Interviewer: The target is a phosphopantetheine-binding protein from Myxococcia: MDEQTIFEAIRRNVLALVPEIPAEQIALDCTLSDLGLNSIDRAEVIVLVMEQLAVSVPVHEFHRGNTIATLVEVIRRYT

The starting nanobody, numbered sequentially, is: QVQLVESGGGLVQAGGSLRLSCAASGRTISNDIMAWFRQAPGKEREFVAAVDLFGDTDYADSVKGRFTISRDNAKNTVFLQMNSLKPEDTAVYYCAALEFVFSGGRVRLTKYWGQGTQVTVSS

This is the structural model for those sequences.
């Protein structure tokens, strides 16, 4: 599964949860926390992405400081 | 059966402090995201604070610097220290646990709620 597919899944679910975020602010070099998502929001995005992509990633891989680029890389590793 | 039981609510004057506790039973919460929400009369339930399984915390802007969430995994309990209380903090406070459930190669997020404890801040 390519990185763009994973990125689009993250972006889609962030916008579904917080639709007021301008889409251009959802960038590889920012964290979900930078976009204003709390721990619950971040968990919901990650779980939805894993469900939609049919991947299973151990939750200890997901840290508050992960950039979206790092999240893409982590998720791709388990595809 | 999983239960979350809040305690420590009550009536307090503005500027005062309260410490809420949430005792969990029926499962171990050490791998959960633990959170506090509150609901004032006529308003929607709103996020207050969360602590993840790594100990990292998040707060609503309205409570930053005044409230502190913490957990004690040995006691299976989460706390909310509320300082510099304002009348606007008056609400029912709910404890929540968010469990990651892995089954058959799938993951989902299950939420458990306490029944709430009333906090009333008089001016």
């Amino acid at each position: 599964m390519d990185e763009q597919t994973i990125f689009e899944a993250i972006r889609r679910n962030v916008l579904a949860l917080v639709p007021e975020i301008p889409a251009e602010q959802i960038a590889l070099d920012c964290t979900l926390s930078d976009l204003g998502l709390n721990s619950i929001d971040r968990a919901e995005v990650i779980v939805l992405v894993m469900e939609q992509l049919a991947v299973s990633v151990p939750v200890h891989e997901f840290h508050r400081g992960n950039t979206i680029a790092t999240l893409v890389e982590v998720i791709r590793r388990y595809t | 059966q999983v239960q979350l039981v809040e305690s420590g609510g009550g009536l307090v004057q503005a500027g005062g402090s309260l410490r809420l506790s949430c005792a969990a039973s029926g499962r171990t919460i050490s791998n959960d995201i633990m959170a506090w929400f509150r609901q004032a009369p006529g308003k929607e339930r709103e996020f207050v604070a969360a602590v993840d399984l790594f100990g990292d915390t998040d707060y609503a802007d309205s409570v930053k610097g005044r409230f502190t969430i913490s957990r004690d995994n040995a006691k299976n309990t989460v706390f909310l220290q509320m300082n510099s209380l304002k009348p606007e903090d008056t609400a029912v406070y709910y404890c929540a646990a968010l469990e990651f459930v892995f089954s058959g190669g799938r993951v989902r997020l299950t939420k458990y709620w306490g029944q709430g404890t009333q906090v009333t801040v008089s001016s």

All structures and binding changes here are computed predictions, not measurements.

True or false: with phenylalanine in place of the binder's Leu98, predicted binding is weaker.

Designer: False; it is tighter. Both CDR3 side chains rest against the target's Ile40, and the larger ring probably covers it better. The binder's Leu109 loses contact with target Val47, and its Lys111 loses a salt bridge to target Glu44, yet this becomes the reference.

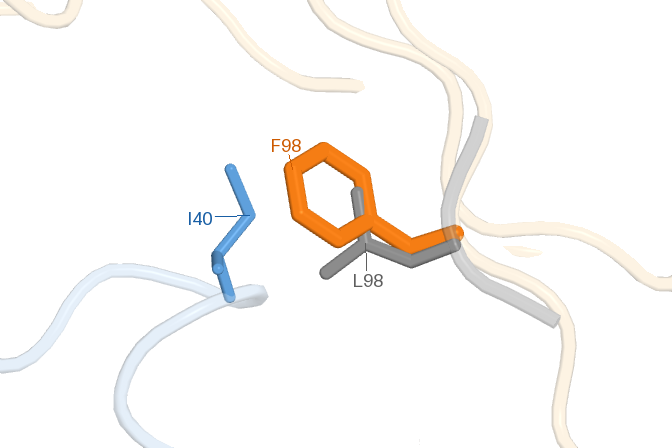
Phenylalanine in place of Leu98 beside Ile40, with the old side chain gray, the new orange and target residues blue. Each close-up shows one of several predicted models, with close polar atoms joined by dashes; some don't hold up in repeat predictions, and the text doesn't count them.

Interviewer: Would tyrosine in place of Phe98 be a gain or a loss?

Designer: Neither, by prediction. The ring still meets the target's Ile40, and the hydroxyl adds no contact. Phe98 stays.

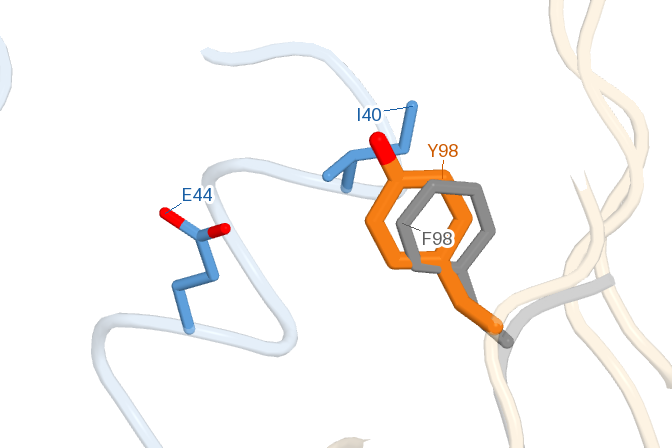
Tyrosine in place of Phe98, with target Ile40 and Glu44.

Interviewer: Do asparagine in place of Ala50 and isoleucine in place of Phe98 improve affinity?

Designer: No, predicted affinity drops sharply, and no reliable complex emerges. Ala50, in CDR2, only grazes the target's Ser39. Crowding there or losing the ring against Ile40 could be responsible; this step cannot separate them.

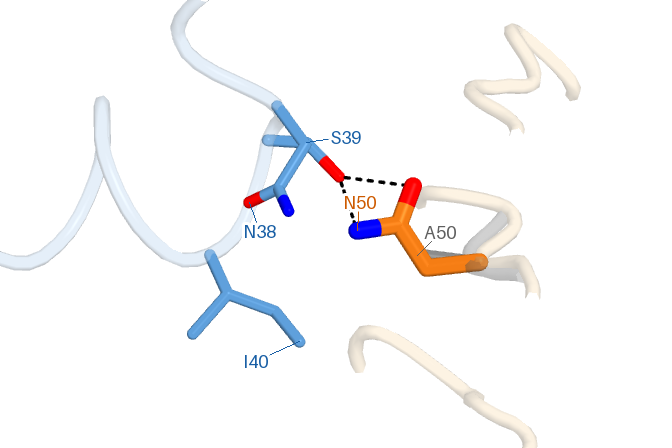
Asparagine in place of Ala50, with target Asn38, Ser39 and Ile40.

Interviewer: Suppose we put leucine in place of Asp58. What happens?

Designer: Binding would probably weaken greatly, and the model cannot place the binder convincingly. On the target, this CDR2 aspartate touches Asn38, hydrogen-bonds to Ser39's side chain and backbone, and forms salt bridges with Arg42 and Arg64. Leucine's hydrocarbon side chain cannot supply those polar bonds.

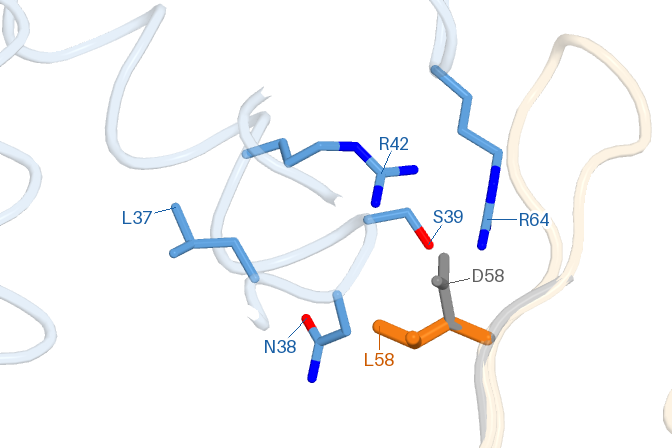
Leucine in place of Asp58, laid onto the earlier pose, with target Ser39, Arg42 and Arg64.

Interviewer: Should I expect glutamine in place of Asp58, plus leucine in place of Arg108, to leave binding intact?

Designer: Expect a large change for the worse, with no dependable pose. Glutamine can hydrogen-bond but is longer and uncharged, a plausible problem beside the target's arginines. The binder's Arg108 only brushes target Val47, though its replacement may contribute.

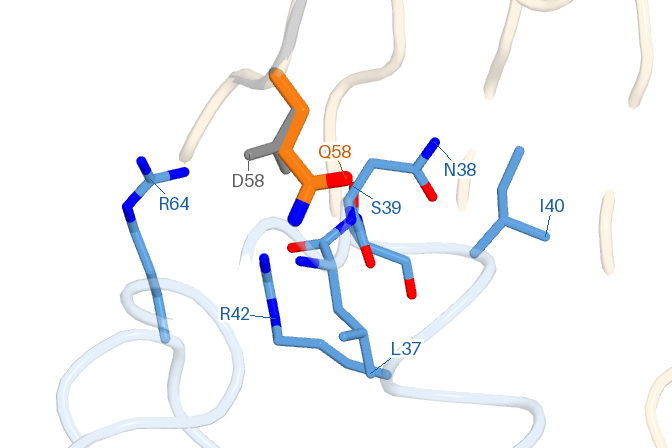
Glutamine in place of Asp58, laid onto the earlier pose, with target Ser39, Arg42 and Arg64.

Interviewer: Judge isoleucine in place of Phe54: does binding drop?

Designer: Yes, in the prediction it drops. The CDR2 ring lies against the target's His60 and His63, while isoleucine reaches only His63. Its branched shape may fit this spot poorly.

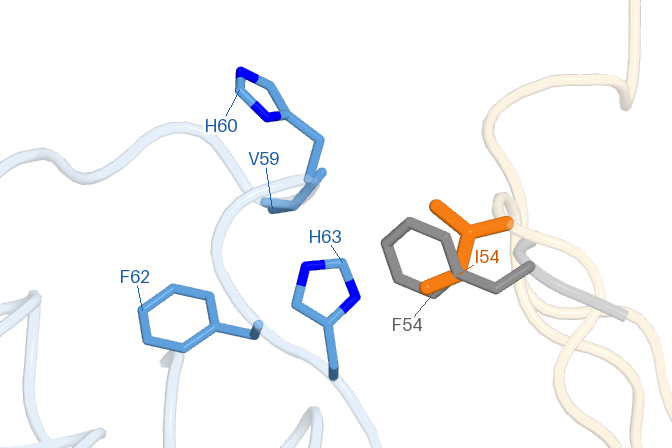
Isoleucine in place of Phe54, with target His60 and His63.

Interviewer: True or false: leucine in place of Phe54, with glutamine in place of Thr57, weakens binding.

Designer: False; predicted binding is roughly equal, so the reference stands. Leucine also keeps only the target's His63, and Gln57 loses threonine's backbone hydrogen bond to target Arg64. The contacts don't explain why this pair fares better than isoleucine.

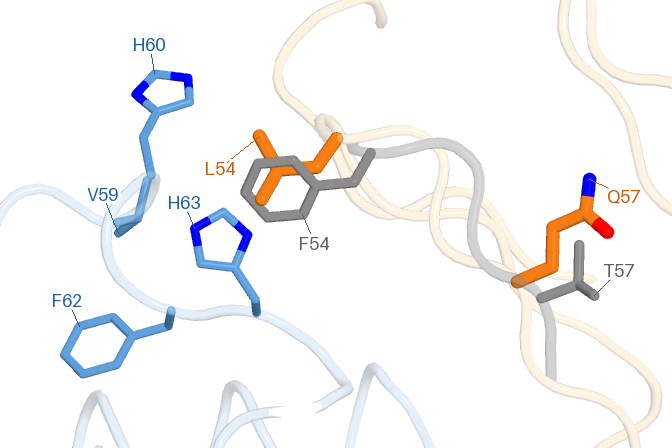
Leucine in place of Phe54 and glutamine in place of Thr57, with target His60 and His63.

Interviewer: Is proline in place of Leu109 a gain or a loss?

Designer: A large predicted loss, leaving the binder's position uncertain. Leu109, in CDR3, sits against Ala43 on a target helix. Proline shortens that reach and removes a backbone NH, possibly distorting the loop.

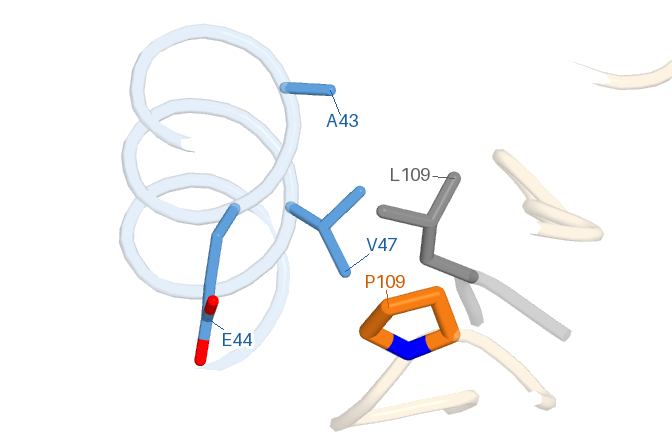
Proline in place of Leu109, with target Ala43, Glu44 and Val47.

Interviewer: Does tyrosine in place of Leu109 improve affinity?

Designer: No, computed affinity falls steeply, again without a credible pose. The ring may be too bulky for the space leucine occupies beside the target's Ala43.

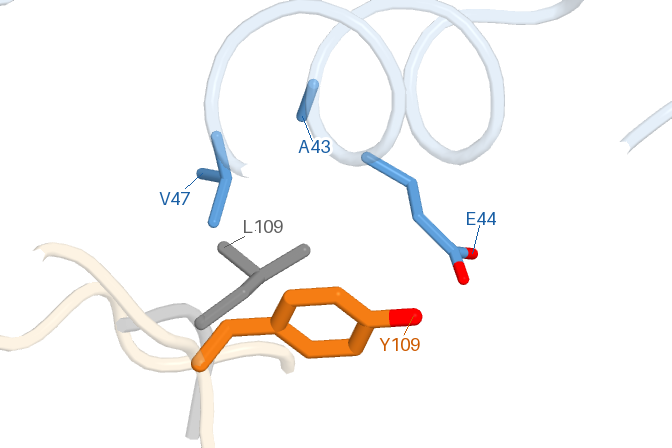
Tyrosine in place of Leu109, with target Ala43, Glu44 and Val47.

Interviewer: What would happen with glutamine in place of Phe98?

Designer: Binding would probably weaken. Glutamine still touches the target's Ile40, but a polar amide seems a poorer partner for it than a ring. Nearby, the binder's Phe47 leaves Ile40, its Ala35 meets it, and its Leu109 regains target Val47.

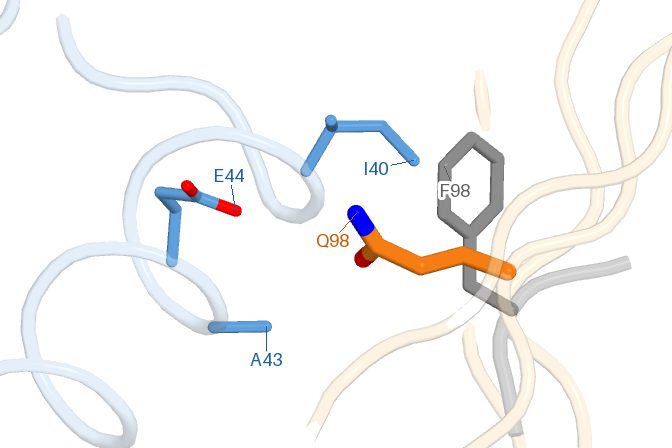
Glutamine in place of Phe98, with target Ile40, Ala43 and Glu44.

Interviewer: Should serine in place of Phe54, with alanine in place of Leu109, change binding?

Designer: Yes, the prediction is far worse, with no trustworthy arrangement. Both mutations shrink side chains, likely stripping cover from the target's His60, His63 and Ala43. Their shares are unknown.

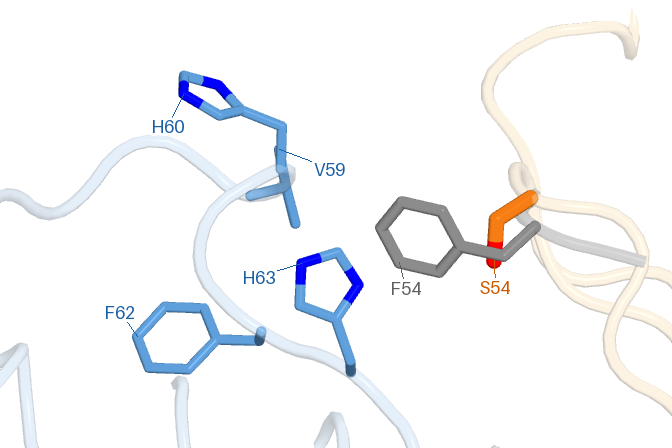
Serine in place of Phe54, with target His60 and His63.

Interviewer: Judge histidine in place of Arg106, together with alanine in place of Val107: does binding drop?

Designer: No, predicted binding climbs. Arg106 has no steady partner, whereas His106 lies against the target's Glu51 and hydrogen-bonds to it. Ala107 keeps valine's contact with target Met50 and adds a backbone hydrogen bond to Glu51, while the binder's Phe102 also reaches Met50. Both CDR3 mutations enter the reference.

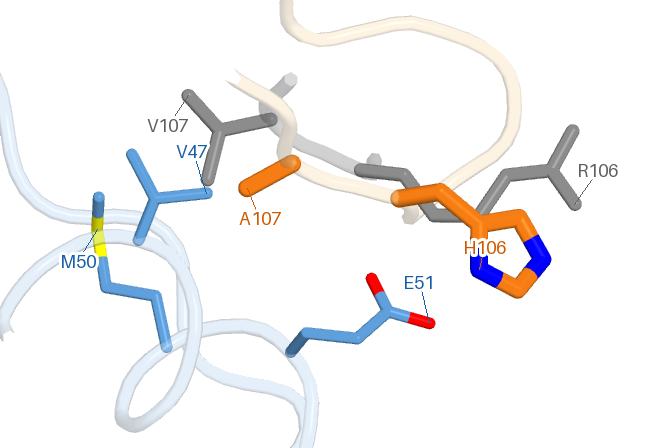
Histidine in place of Arg106 and alanine in place of Val107, with target Met50 and Glu51.

Interviewer: True or false: leucine in place of Phe102, with isoleucine in place of Leu109, binds less tightly.

Designer: True, as modelled. Phe102 spans the target's Met50 and Val59, but leucine keeps only Met50. Ile109 touches target Glu44 and Val47 as well as Ala43, so extra contacts there are no guarantee. Either mutation could cause the decline.

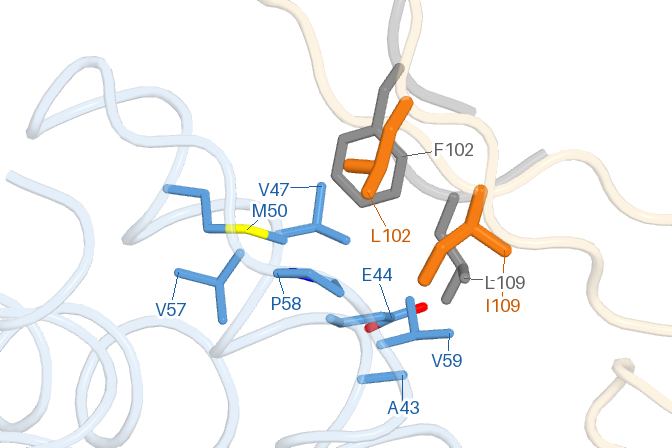
Leucine in place of Phe102 and isoleucine in place of Leu109, with target Ala43, Val47, Met50 and Val59.

Interviewer: Would valine in place of Ala107 be a gain or a loss?

Designer: Neither is predicted, and Ala107 stays. Valine adds the target's Val47 while retaining Met50 and the backbone bond to Glu51. Since undoing this mutation costs little, His106 probably accounts for the pair's earlier gain.

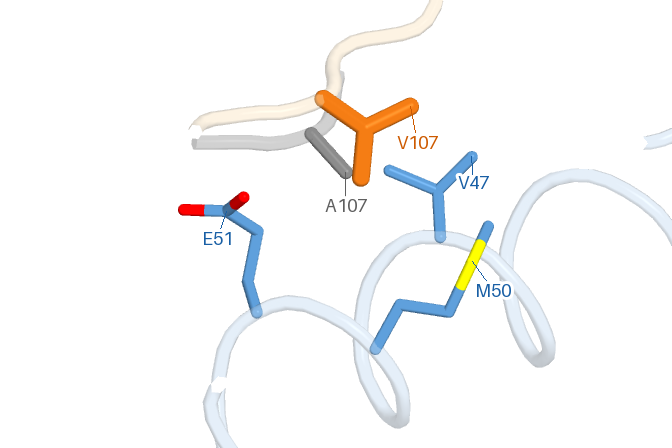
Valine in place of Ala107, with target Val47, Met50 and Glu51.

Interviewer: Does tyrosine in place of both Phe54 and Phe98 improve affinity?

Designer: No, computed affinity is steady, and neither is kept. Tyr54 hydrogen-bonds to the target's backbone at Val59, His60 and Phe62 and still touches His63, while Tyr98 stays on Ile40. Packing against His60 disappears, as does the bond from binder Thr57 to target Arg64, perhaps cancelling any benefit.

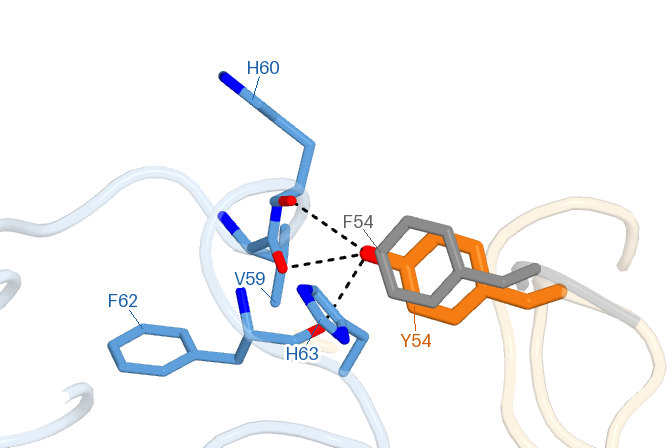
Tyrosine in place of Phe54, with target Val59, His60, Phe62 and His63.

Interviewer: Suppose we introduce histidine in place of Asp58. What follows?

Designer: Binding would probably weaken severely, and no convincing complex forms. Histidine is polar but bulkier and lacks the negative charge. Like leucine and glutamine, it cannot make aspartate's salt bridges to the target's Arg42 and Arg64.

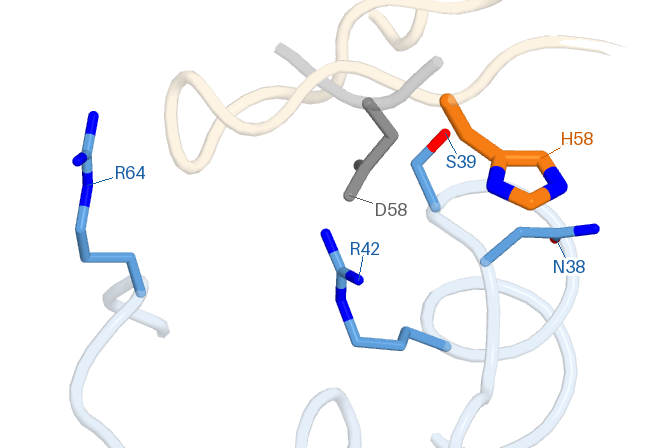
Histidine in place of Asp58, with target Ser39, Arg42 and Arg64.

Interviewer: Should I expect aspartate in place of Asn31, plus tyrosine in place of Phe102, to change binding?

Designer: Expect it to remain intact, so the reference stands. Position 31, in CDR1, has no lasting target contact either way. Tyr102 exchanges packing on the target's Met50 and Val59 for a hydrogen bond to Val57's backbone, apparently an even trade.

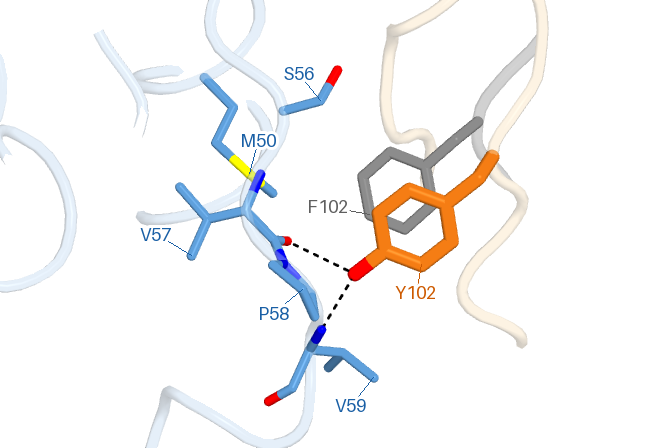
Tyrosine in place of Phe102, with target Met50, Val57 and Val59.

Interviewer: Judge histidine in place of Phe54: does binding drop?

Designer: No, it climbs in the prediction, and His54 is kept. It preserves the ring contacts with the target's His60 and His63, adding hydrogen bonds to His63 and the backbone of His60 and Phe62. The binder's Leu53 now meets His60 too. A compact polar ring seems able to pack and bond at once.

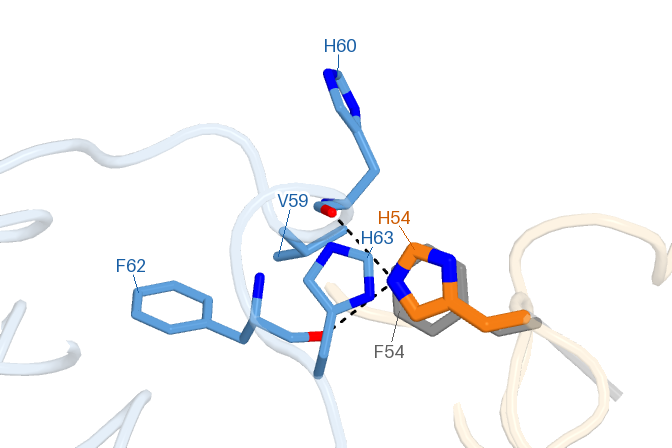
Histidine in place of Phe54, with target His60, Phe62 and His63.

Interviewer: True or false: asparagine in place of Leu109 weakens binding.

Designer: True, the predicted loss is large. Asparagine gives up the target's Ala43 and only skims Glu44 and Val47. It is close to leucine in size, so its polarity is the likely trouble.

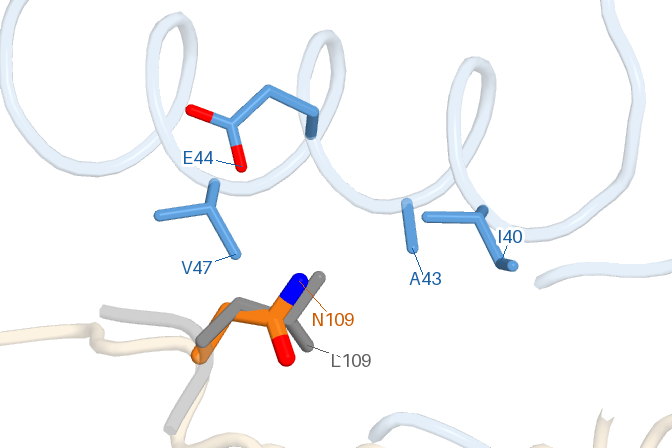
Asparagine in place of Leu109, with target Ala43, Glu44 and Val47.

Interviewer: Which design comes out best overall?

Designer: The one carrying His54, Phe98, His106 and Ala107, with a confidently modelled interface and far better predicted binding than the start: QVQLVESGGGLVQAGGSLRLSCAASGRTISNDIMAWFRQAPGKEREFVAAVDLHGDTDYADSVKGRFTISRDNAKNTVFLQMNSLKPEDTAVYYCAAFEFVFSGGHARLTKYWGQGTQVTVSS

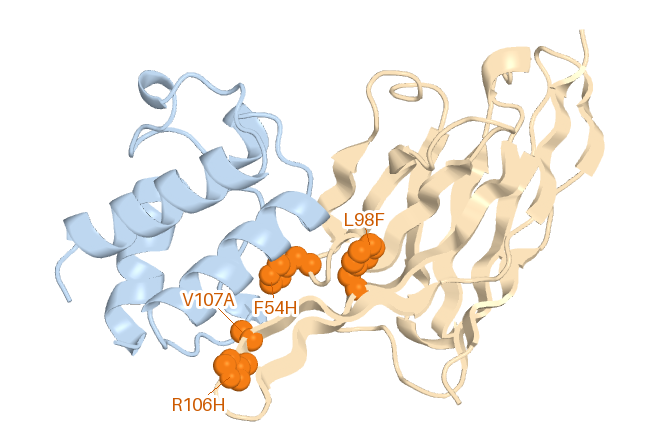
The final complex, target pale blue and binder pale orange, with side chains that differ from the start as orange spheres.

Interviewer: What does this target want from a binder?

Designer: The predictions favor aspartate at binder position 58, facing the target's Ser39, Arg42 and Arg64. They favor an aromatic ring at 98 against target Ile40, which the binder's framework Phe37 and Phe47 also cover. Leucine at 109 suits target Ala43, while the binder's Phe100 and Phe102 together cover target Ala43, Val47, Met50 and Val59.

Histidine is favored at 54, for the target's His60 to His63 stretch, and at 106, for its Glu51. Position 107 accepts alanine or valine, and tyrosine appears tolerated at 98 and 102.

The predictions argue against removing the charge at 58, against glutamine at 98 or isoleucine at 54, and against proline, a bulky ring or a polar amide at 109.